# Fitting a minibinder to a charged and aromatic surface

How can one small protein satisfy a surface that mixes acidic side chains, exposed backbone and hydrophobic patches? Charged and polar groups need partners to replace the water they lose, while rings and aliphatic side chains need a close fit. This site on a bacterial aminodeoxychorismate/anthranilate synthase component II poses both problems.

Target sequence: MILIIDNYDSFTYNLVQLIGEFRDDILVKRNDKISLEEIESLEPEKIVISPGPGRPESAGISLKMVEVFSGKIPILGICLGHQTIAAALGAEIEKAPFLCHGKTSRIINTGKGILKDLGDFEAARYHSLIIKQDSLPDRFEITASTEDGLIMGIEDNAALLYGLQFHPESIMTSVGEKIMQNFLQVN

Starting binder sequence: DRPELLRAYRRLMRHKLNEFVAKHGLAGVDSEEVLARFEAEYPDFLAEARAALGDEDFDKVLKGPQ

A model of the two together, with the target as the first chain:
């Protein structure tokens, strides 16, 4: 079963449709409508943390969930979820140089992990916050960036943690299906 | 076949939801409100999808497993 933690995002059902192209066993829970005990009892195969408004500190259970389940259950974080994964492990979250609201950027990537077998691509961005690059713990590999060096992807494969600042669920991100397929194959 | 039909409707739903959010400026609106407004806007598409998928599979596509 794939558990989606919904941070009250506008695109949660786009994310459901994207995952649903590959899996029928999806459960969606709001970040304030599920406990750590409930997550443990559900025994999810994988967890996906949605985009959403605000900062990691105000995203309900999301920070604590990353801390508790790191290295136990594969976790993908998108936008706010990406920032939440980084923050849970000690990164700082700062204001982006400028607001992105439905714009696309070219994404340069390592072709590793959940970005394997991808060349450069365009991806949708909806964010005002980013990971402060100098604060990212060494455990994380930077797997994607904009051309001007903003972090767009992080990975700690030993801890089963995967983060994307851009939106794979957007139709403007043409490789979103491939990225999600790669994540769903993580063991 | 049935799995490919279901996958095709999920892709179509994703496109329509994305376009709907963009068309009406709904970024920042809660996903349940977005979905409720989407259902009200596209009754003919949803009726066609339900007819094609059947009630059980249609409910999965519209809301996902609860």
């Amino acid at each position: 079963m794939i558990l989606i933690i919904d941070n009250y995002d506008s695109f949660t059902y786009n994310l459901v449709q994207l995952i649903g192209e590959f899996r029928d066993d999806i459960l969606v829970k709001r970040n304030d409508k599920i406990s750590l005990e409930e997550i443990e009892s559900l025994e999810p195969e994988k967890i996906v943390i949605s985009p959403g408004p605000g900062r990691p500190e105000s995203a309900g259970i999301s920070l604590k969930m990353v801390e508790v389940f790191s290295g136990k259950i594969p976790i993908l974080g998108i936008c706010l979820g990406h920032q939440t994964i980084a923050a849970a492990l000690g990164a700082e979250i700062e204001k982006a140089p400028f607001l992105c609201h439905g714009k696309t950027s070219r994404i340069i990537n390592t072709g590793k992990g959940i970005l394997k077998d991808l060349g450069d691509f365009e991806a949708a961005r909806y964010h005002s916050l980013i990971i402060k690059q100098d604060s990212l713990p060494d455990r994380f590999e930077i797997t994607a960036s904009t051309e001007d060096g903003l972090i767009m992807g992080i990975e700690d494969n030993a801890a089963l943690l995967y983060g994307l600042q851009f939106h794979p669920e957007s139709i403007m991100t043409s490789v979103g299906e491939k990225i999600m397929q790669n994540f769903l194959q993580v063991n | 076949d049935r799995p490919e039909l279901l996958r095709a409707y999920r892709r179509l739903m994703r496109h329509k939801l994305n376009e709907f959010v963009a068309k009406h400026g709904l970024a920042g609106v809660d996903s349940e409100e977005v979905l409720a407004r989407f259902e009200a806007e596209y009754p003919d598409f949803l009726a066609e999808a339900r007819a094609a998928l059947g009630d059980e599979d249609f409910d999965k596509v519209l809301k996902g497993p609860q």

Every structure here is computed, and every gain, loss or tie is an estimate from computation, with nothing measured.

The 66-residue binder lays helix 1 along the target's Asn14, Gln17 and Glu21. The following loop and helix 2 meet target Ser10 and Tyr13, while helix 4 and the tail lie near target Asp24. All mutations are in the binder, and each variant is compared with the parent, the best design so far.

## Helix 1 and the acidic patch

What does p.Arg14Gln do in helix 1?

Result: The variant is predicted to bind far worse. Binder Arg14 forms salt bridges with target Glu21 and Glu177, hydrogen-bonds to the Glu169 backbone and packs against Asn14, Gln17 and Leu18. The variant cannot be placed reliably, plausibly because glutamine is shorter and uncharged.

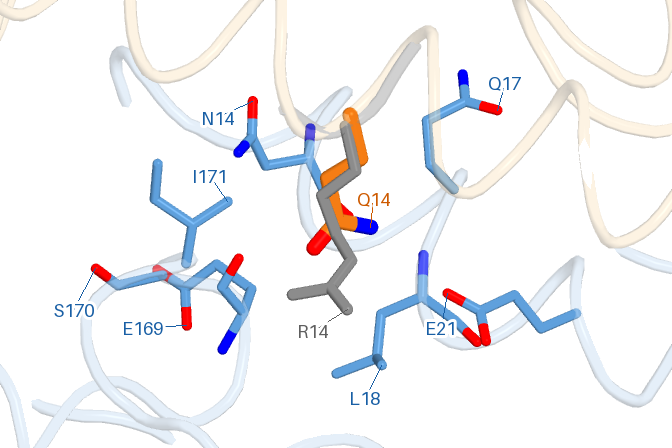
The p.Arg14Gln variant is laid onto the parent's pose, with the old side chain gray, the new one orange and target residues, including Gln17, Glu21 and Glu169, blue. Only one of the repeated predictions is pictured each time, with dashes for its possible hydrogen bonds; a bond that most other predictions lack is treated as absent in the text.

How do p.Leu6Gln, p.Arg11Ala and p.Val34Tyr fare together?

Result: The modelled interaction gets much weaker, and no dependable arrangement emerges. In the parent, Leu6 grazes target Asp24, Arg11 pairs with target Glu21 and Glu177, and Val34 rests on target Ser10. Lost charge or added bulk could be responsible.

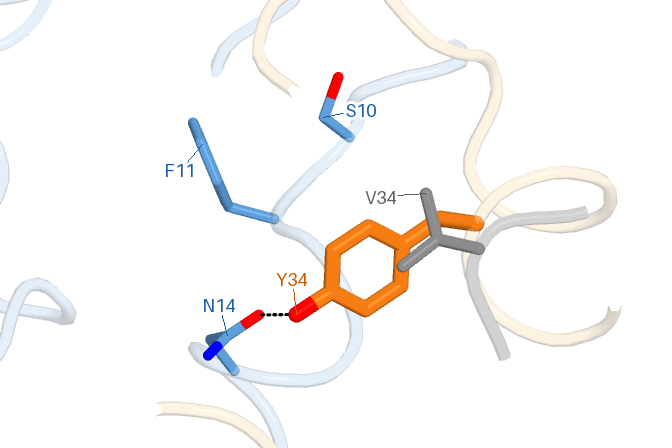
The p.Val34Tyr site is shown with target Ser10, Phe11 and Asn14.

## The loop and its neighboring helices

What follows from p.Ala27Val in the loop, with p.Lys60Arg and p.Lys63Arg in helix 4?

Result: This variant is predicted to bind better and becomes the parent. Binder Ala27 only brushes the target, whereas Val27 nestles against target Phe11, His101 and Tyr126. The new arginines make glancing contacts. Hydrophobic packing against the rings is a plausible cause, although valine is not tested alone.

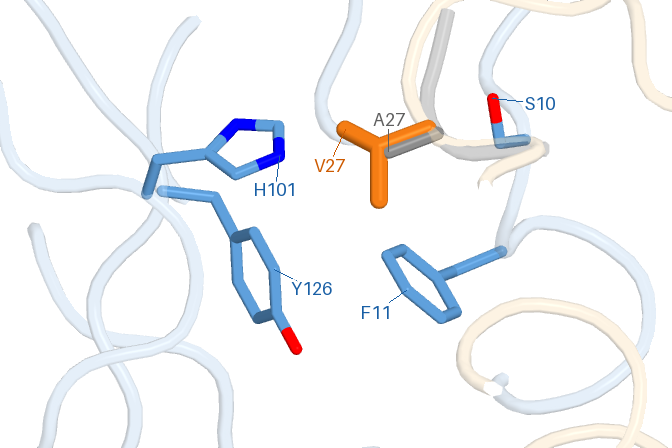
The p.Ala27Val site is shown with target Phe11, His101 and Tyr126.

What happens when p.Arg14Ile accompanies p.Ser31Tyr in helix 2?

Result: Predicted binding is far worse. Binder Ile14 packs on target Tyr13 and Gln17 but cannot form arginine's salt bridges. Binder Tyr31 adds packing on target Ser10 and Thr12 while giving up serine's hydrogen bonds to target Asp6 and Arg30. The new packing apparently cannot repay the polar losses.

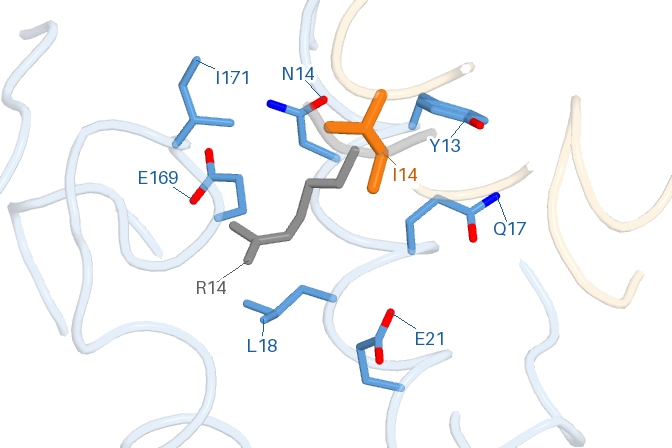
The p.Arg14Ile site is shown with target Tyr13, Gln17 and Glu21.

How does helix 1 respond to p.Asn18His and p.Val21Ile?

Result: The modelled interaction gets stronger, and both mutations are carried forward. Binder His18 gives up asparagine's hydrogen bond to the target Ile171 backbone but packs on Met172 as well as Ile171. Binder Ile21, like valine, rests on target Phe11. Larger side chains may cover this nonpolar surface better, though their separate shares are unknown.

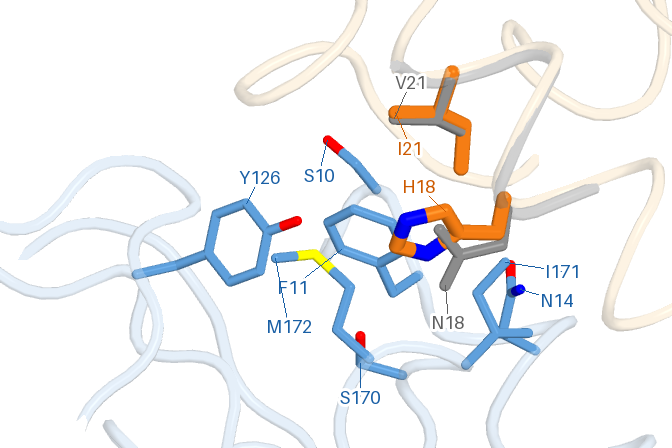
The p.Asn18His and p.Val21Ile sites are shown with target Phe11, Ile171 and Met172.

## Helix 4, the tail and helix 1

What comes of p.Leu62Ala in helix 4 and p.Gln66Met in the tail?

Result: Predicted binding is about the same, so the parent stays. Binder Leu62 skims target Tyr13 and Gln17, and binder Gln66 skims target Leu27 and Val28. Neither replacement holds a lasting contact, but there seems little to lose.

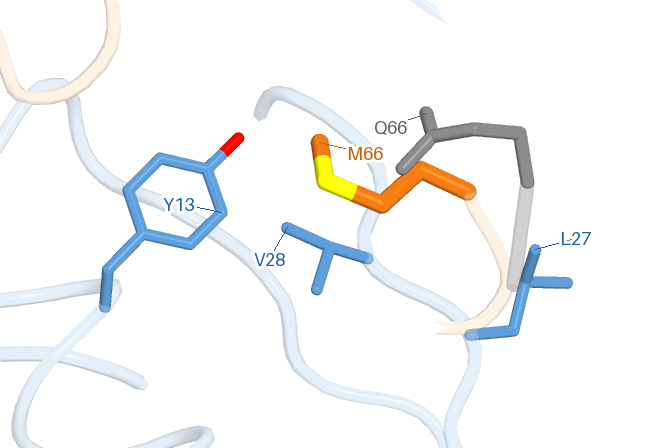
The p.Gln66Met site is shown with target Tyr13, Leu27 and Val28.

What does p.Arg14Gln do in the current parent?

Result: Again, the variant is predicted to bind far worse. This time it can be placed, and binder Gln14 hydrogen-bonds to the target Gln17 backbone. Arginine's links to target Glu21, Glu177 and Glu169 are gone, and a new salt bridge from binder Arg10 to target Glu21 apparently cannot compensate.

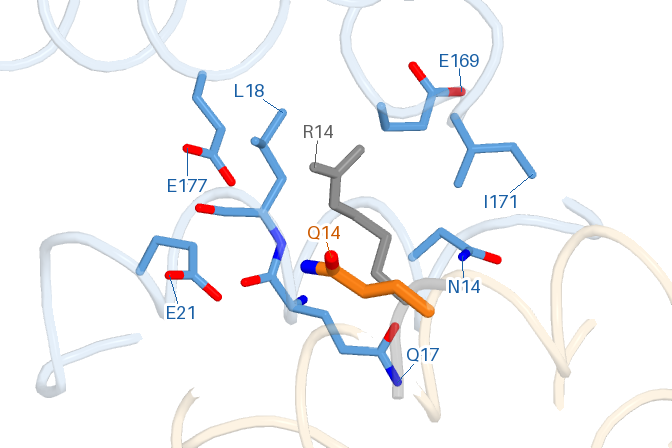
The p.Arg14Gln site is shown with target Gln17, Glu21, Glu169 and Glu177.

How does p.Pro65Asn affect the tail?

Result: The modelled interaction gets stronger, making this the new parent. Binder Pro65 simply packs on target Ile26. Asn65 hydrogen-bonds to the backbone of target Asp24 and Ile26, and also pairs with Ile26 backbone to backbone. Unlike proline, asparagine has a backbone NH and a side-chain amide, which probably suit this exposed strand edge.

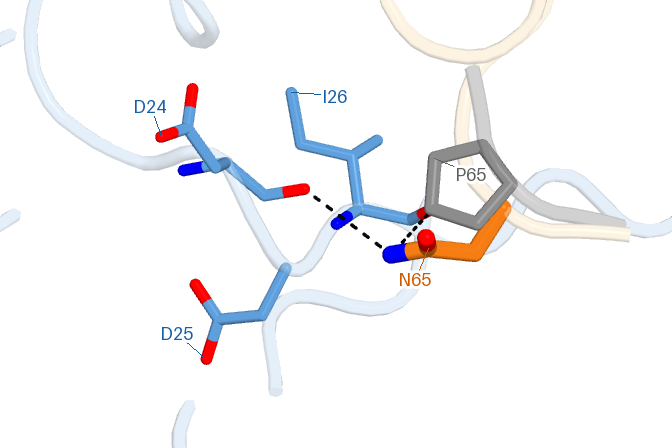
The p.Pro65Asn site is shown with target Asp24, Asp25 and Ile26.

## Along helix 1

What is the effect of p.His15Ile?

Result: Predicted binding hardly changes, and the parent is kept. Binder His15 packs on target Ile171, which isoleucine only grazes, so this contact appears to contribute little.

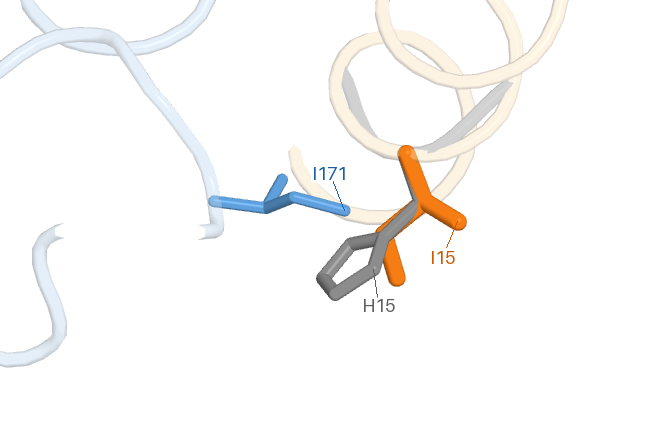
The p.His15Ile site is shown with target Ile171.

How does p.Leu17Thr fare?

Result: It is predicted to bind worse. Binder Leu17 packs against target Tyr13 and Asn14, while the smaller threonine trades that packing for a hydrogen bond to Asn14. Nonpolar cover for the tyrosine ring seems the more valuable.

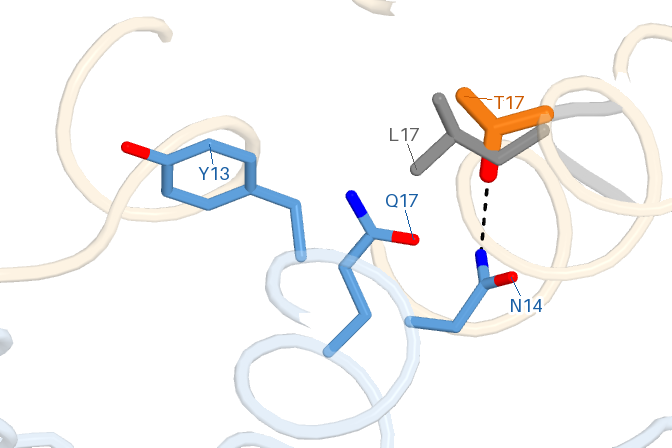
The p.Leu17Thr site is shown with target Tyr13, Asn14 and Gln17.

What do p.Arg11Phe and, in helix 4, p.Arg60Gln do together?

Result: The modelled interaction gets far weaker, with no trustworthy placement. In the parent, Arg11 forms salt bridges with target Glu21 and Glu177, and Arg60 lies against target Asp24. Removing positive charge beside these acids is a likely cause, but neither mutation is isolated.

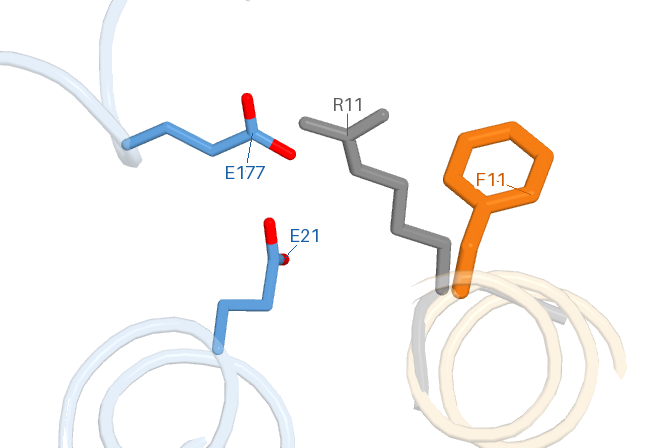
The p.Arg11Phe variant is laid onto the parent's pose beside target Glu21 and Glu177.

What happens with the aromatic pair p.Met13Phe and p.Leu62Tyr?

Result: The modelled interaction is essentially unchanged, and neither is kept. Binder Phe13 packs on target Gln17 as methionine does. Binder Tyr62 replaces leucine's glancing touch with a hydrogen bond from its backbone to the same glutamine. Gains and losses elsewhere may cancel out.

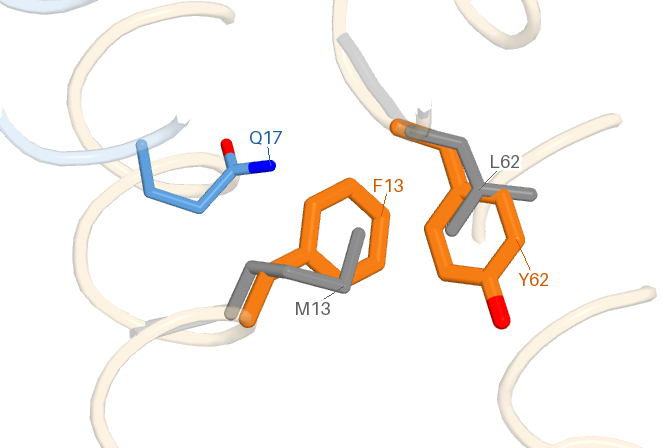
The p.Met13Phe and p.Leu62Tyr sites are shown with target Gln17.

What follows from the charge-preserving pair p.Arg14Lys and p.Glu32Asp?

Result: The variant is predicted to bind far worse. Binder Lys14 keeps the salt bridges to target Glu21 and Glu177 but loses the Glu169 backbone hydrogen bond and the packing on Leu18. In helix 2, Asp32 still hydrogen-bonds to target Tyr13 and gains a salt bridge with target Arg30, but stops packing on either. Shape and reach seem to matter beyond charge, at either position or both.

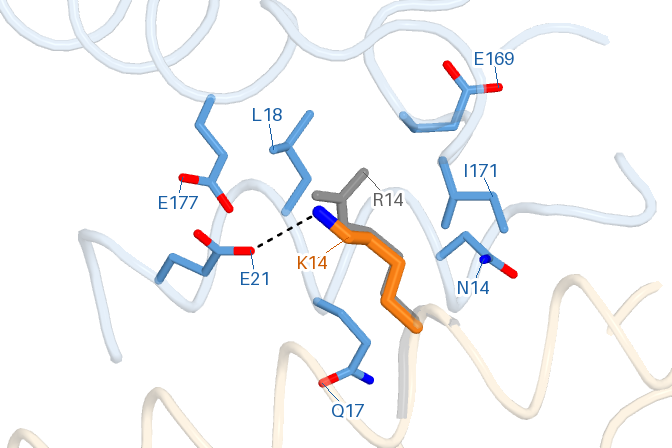
The p.Arg14Lys site is shown with target Leu18, Glu21, Glu169 and Glu177.

## Around target Ser10, Tyr13 and Gln17

How do p.Arg7His, p.Ser31Glu and p.Leu35Tyr combine?

Result: Predicted binding is much worse, and the binder's position becomes uncertain. In the parent, Arg7 packs on target Glu21, Ser31 hydrogen-bonds to target Asp6 and Arg30, and Leu35 rests on target Tyr13. A glutamate near target Asp6 could be repelled, though any of the mutations may contribute.

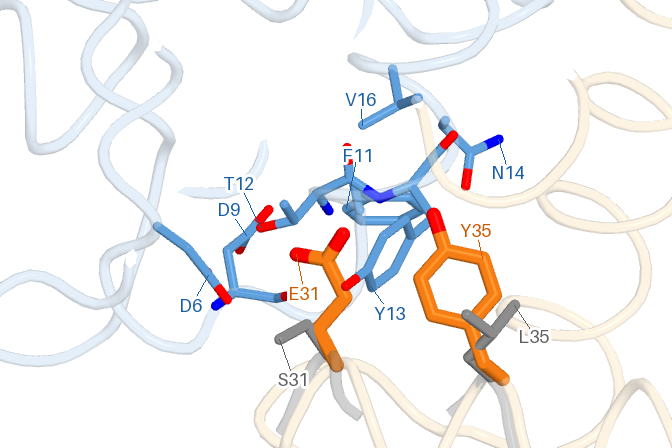
The variant with p.Ser31Glu and p.Leu35Tyr is laid onto the parent's pose near target Asp6, Asp9 and Tyr13.

What does p.Leu62Asn do in helix 4?

Result: The variant is predicted to bind about as well as the parent, which stays. Asparagine, like leucine, only brushes target Tyr13 and Gln17. Together with the alanine and tyrosine variants, this suggests a tolerant position.

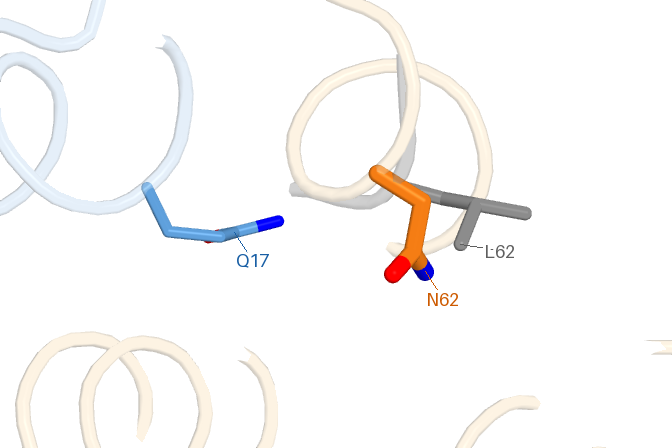
The p.Leu62Asn site is shown with target Gln17.

What comes of p.Arg14Phe, p.Ser31Ala and p.Asn65Tyr?

Result: The modelled interaction gets much weaker, and no reliable complex forms. The mutations remove the binder side chains that bond with the target's Glu21 and Glu177, its Asp6 and Arg30, and its Asp24 and Ile26 backbone, respectively. Their individual costs cannot be separated.

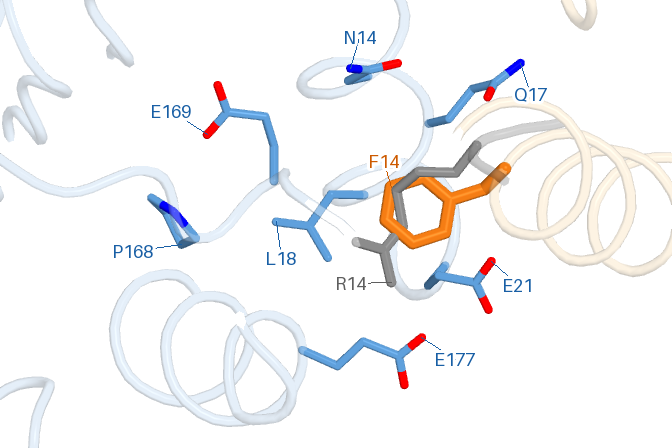
The p.Arg14Phe site is shown with target Leu18, Glu21 and Glu177.

How does the loop respond to p.Gly28Val?

Result: This variant is predicted to bind far worse. The backbone of binder Gly28 hydrogen-bonds to target Ser10, whereas Val28 makes only slight contact. The loop may need a backbone bend that glycine adopts easily and branched valine resists.

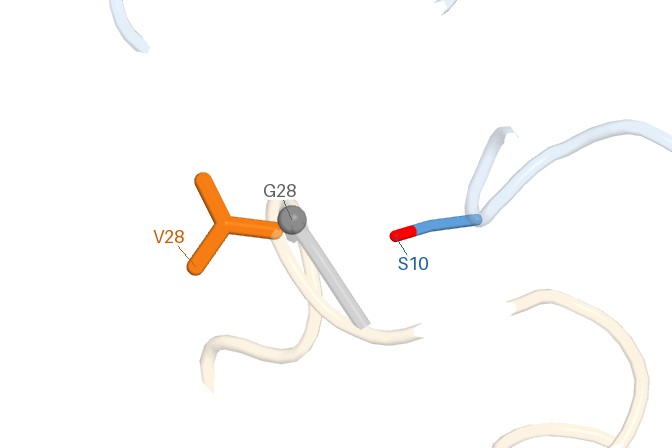
The p.Gly28Val site is shown with target Ser10.

## What this target wants from a binder

The best design carries p.Asn18His, p.Val21Ile, p.Ala27Val, p.Lys60Arg, p.Lys63Arg and p.Pro65Asn. It is predicted to bind far better than the starting design, with a confidently modelled interface.

Best binder sequence: DRPELLRAYRRLMRHKLHEFIAKHGLVGVDSEEVLARFEAEYPDFLAEARAALGDEDFDRVLRGNQ

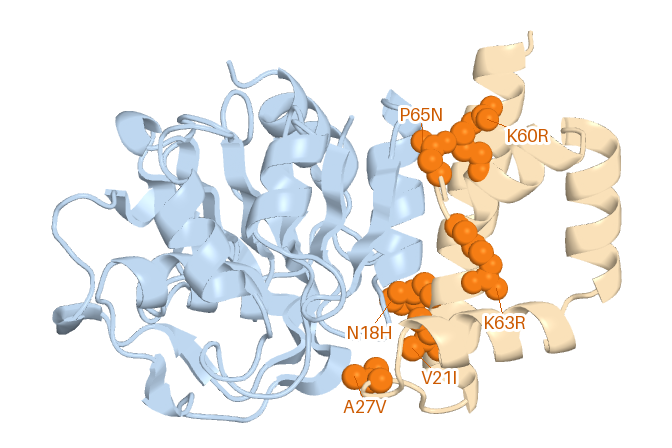
The whole complex is shown with the target pale blue, the binder pale orange and side chains that differ from the start as orange spheres.

The predictions favor arginine at binder position 14, where it reaches target Glu21, Glu177 and the Glu169 backbone. They also favor keeping binder Arg11 by the same acids and a small, polar Ser31 by target Asp6 and Arg30, although those are changed only in combinations.

Packing is favored from binder Leu17 on target Tyr13. With less certainty about each, the same holds for binder His18 on target Ile171 and Met172, binder Ile21 on target Phe11, and binder Val27 against the target's aromatic cluster. For backbone hydrogen bonding, the predictions favor binder Gly28 beside target Ser10 and binder Asn65 along the strand edge. Binder positions 13, 15, 62 and 66 appear tolerant.

The changes to avoid, by these predictions, are replacing binder Arg14, stripping positive charge from beside the target's acids, trading binder Leu17 for a small polar residue, and putting a branched side chain at binder position 28.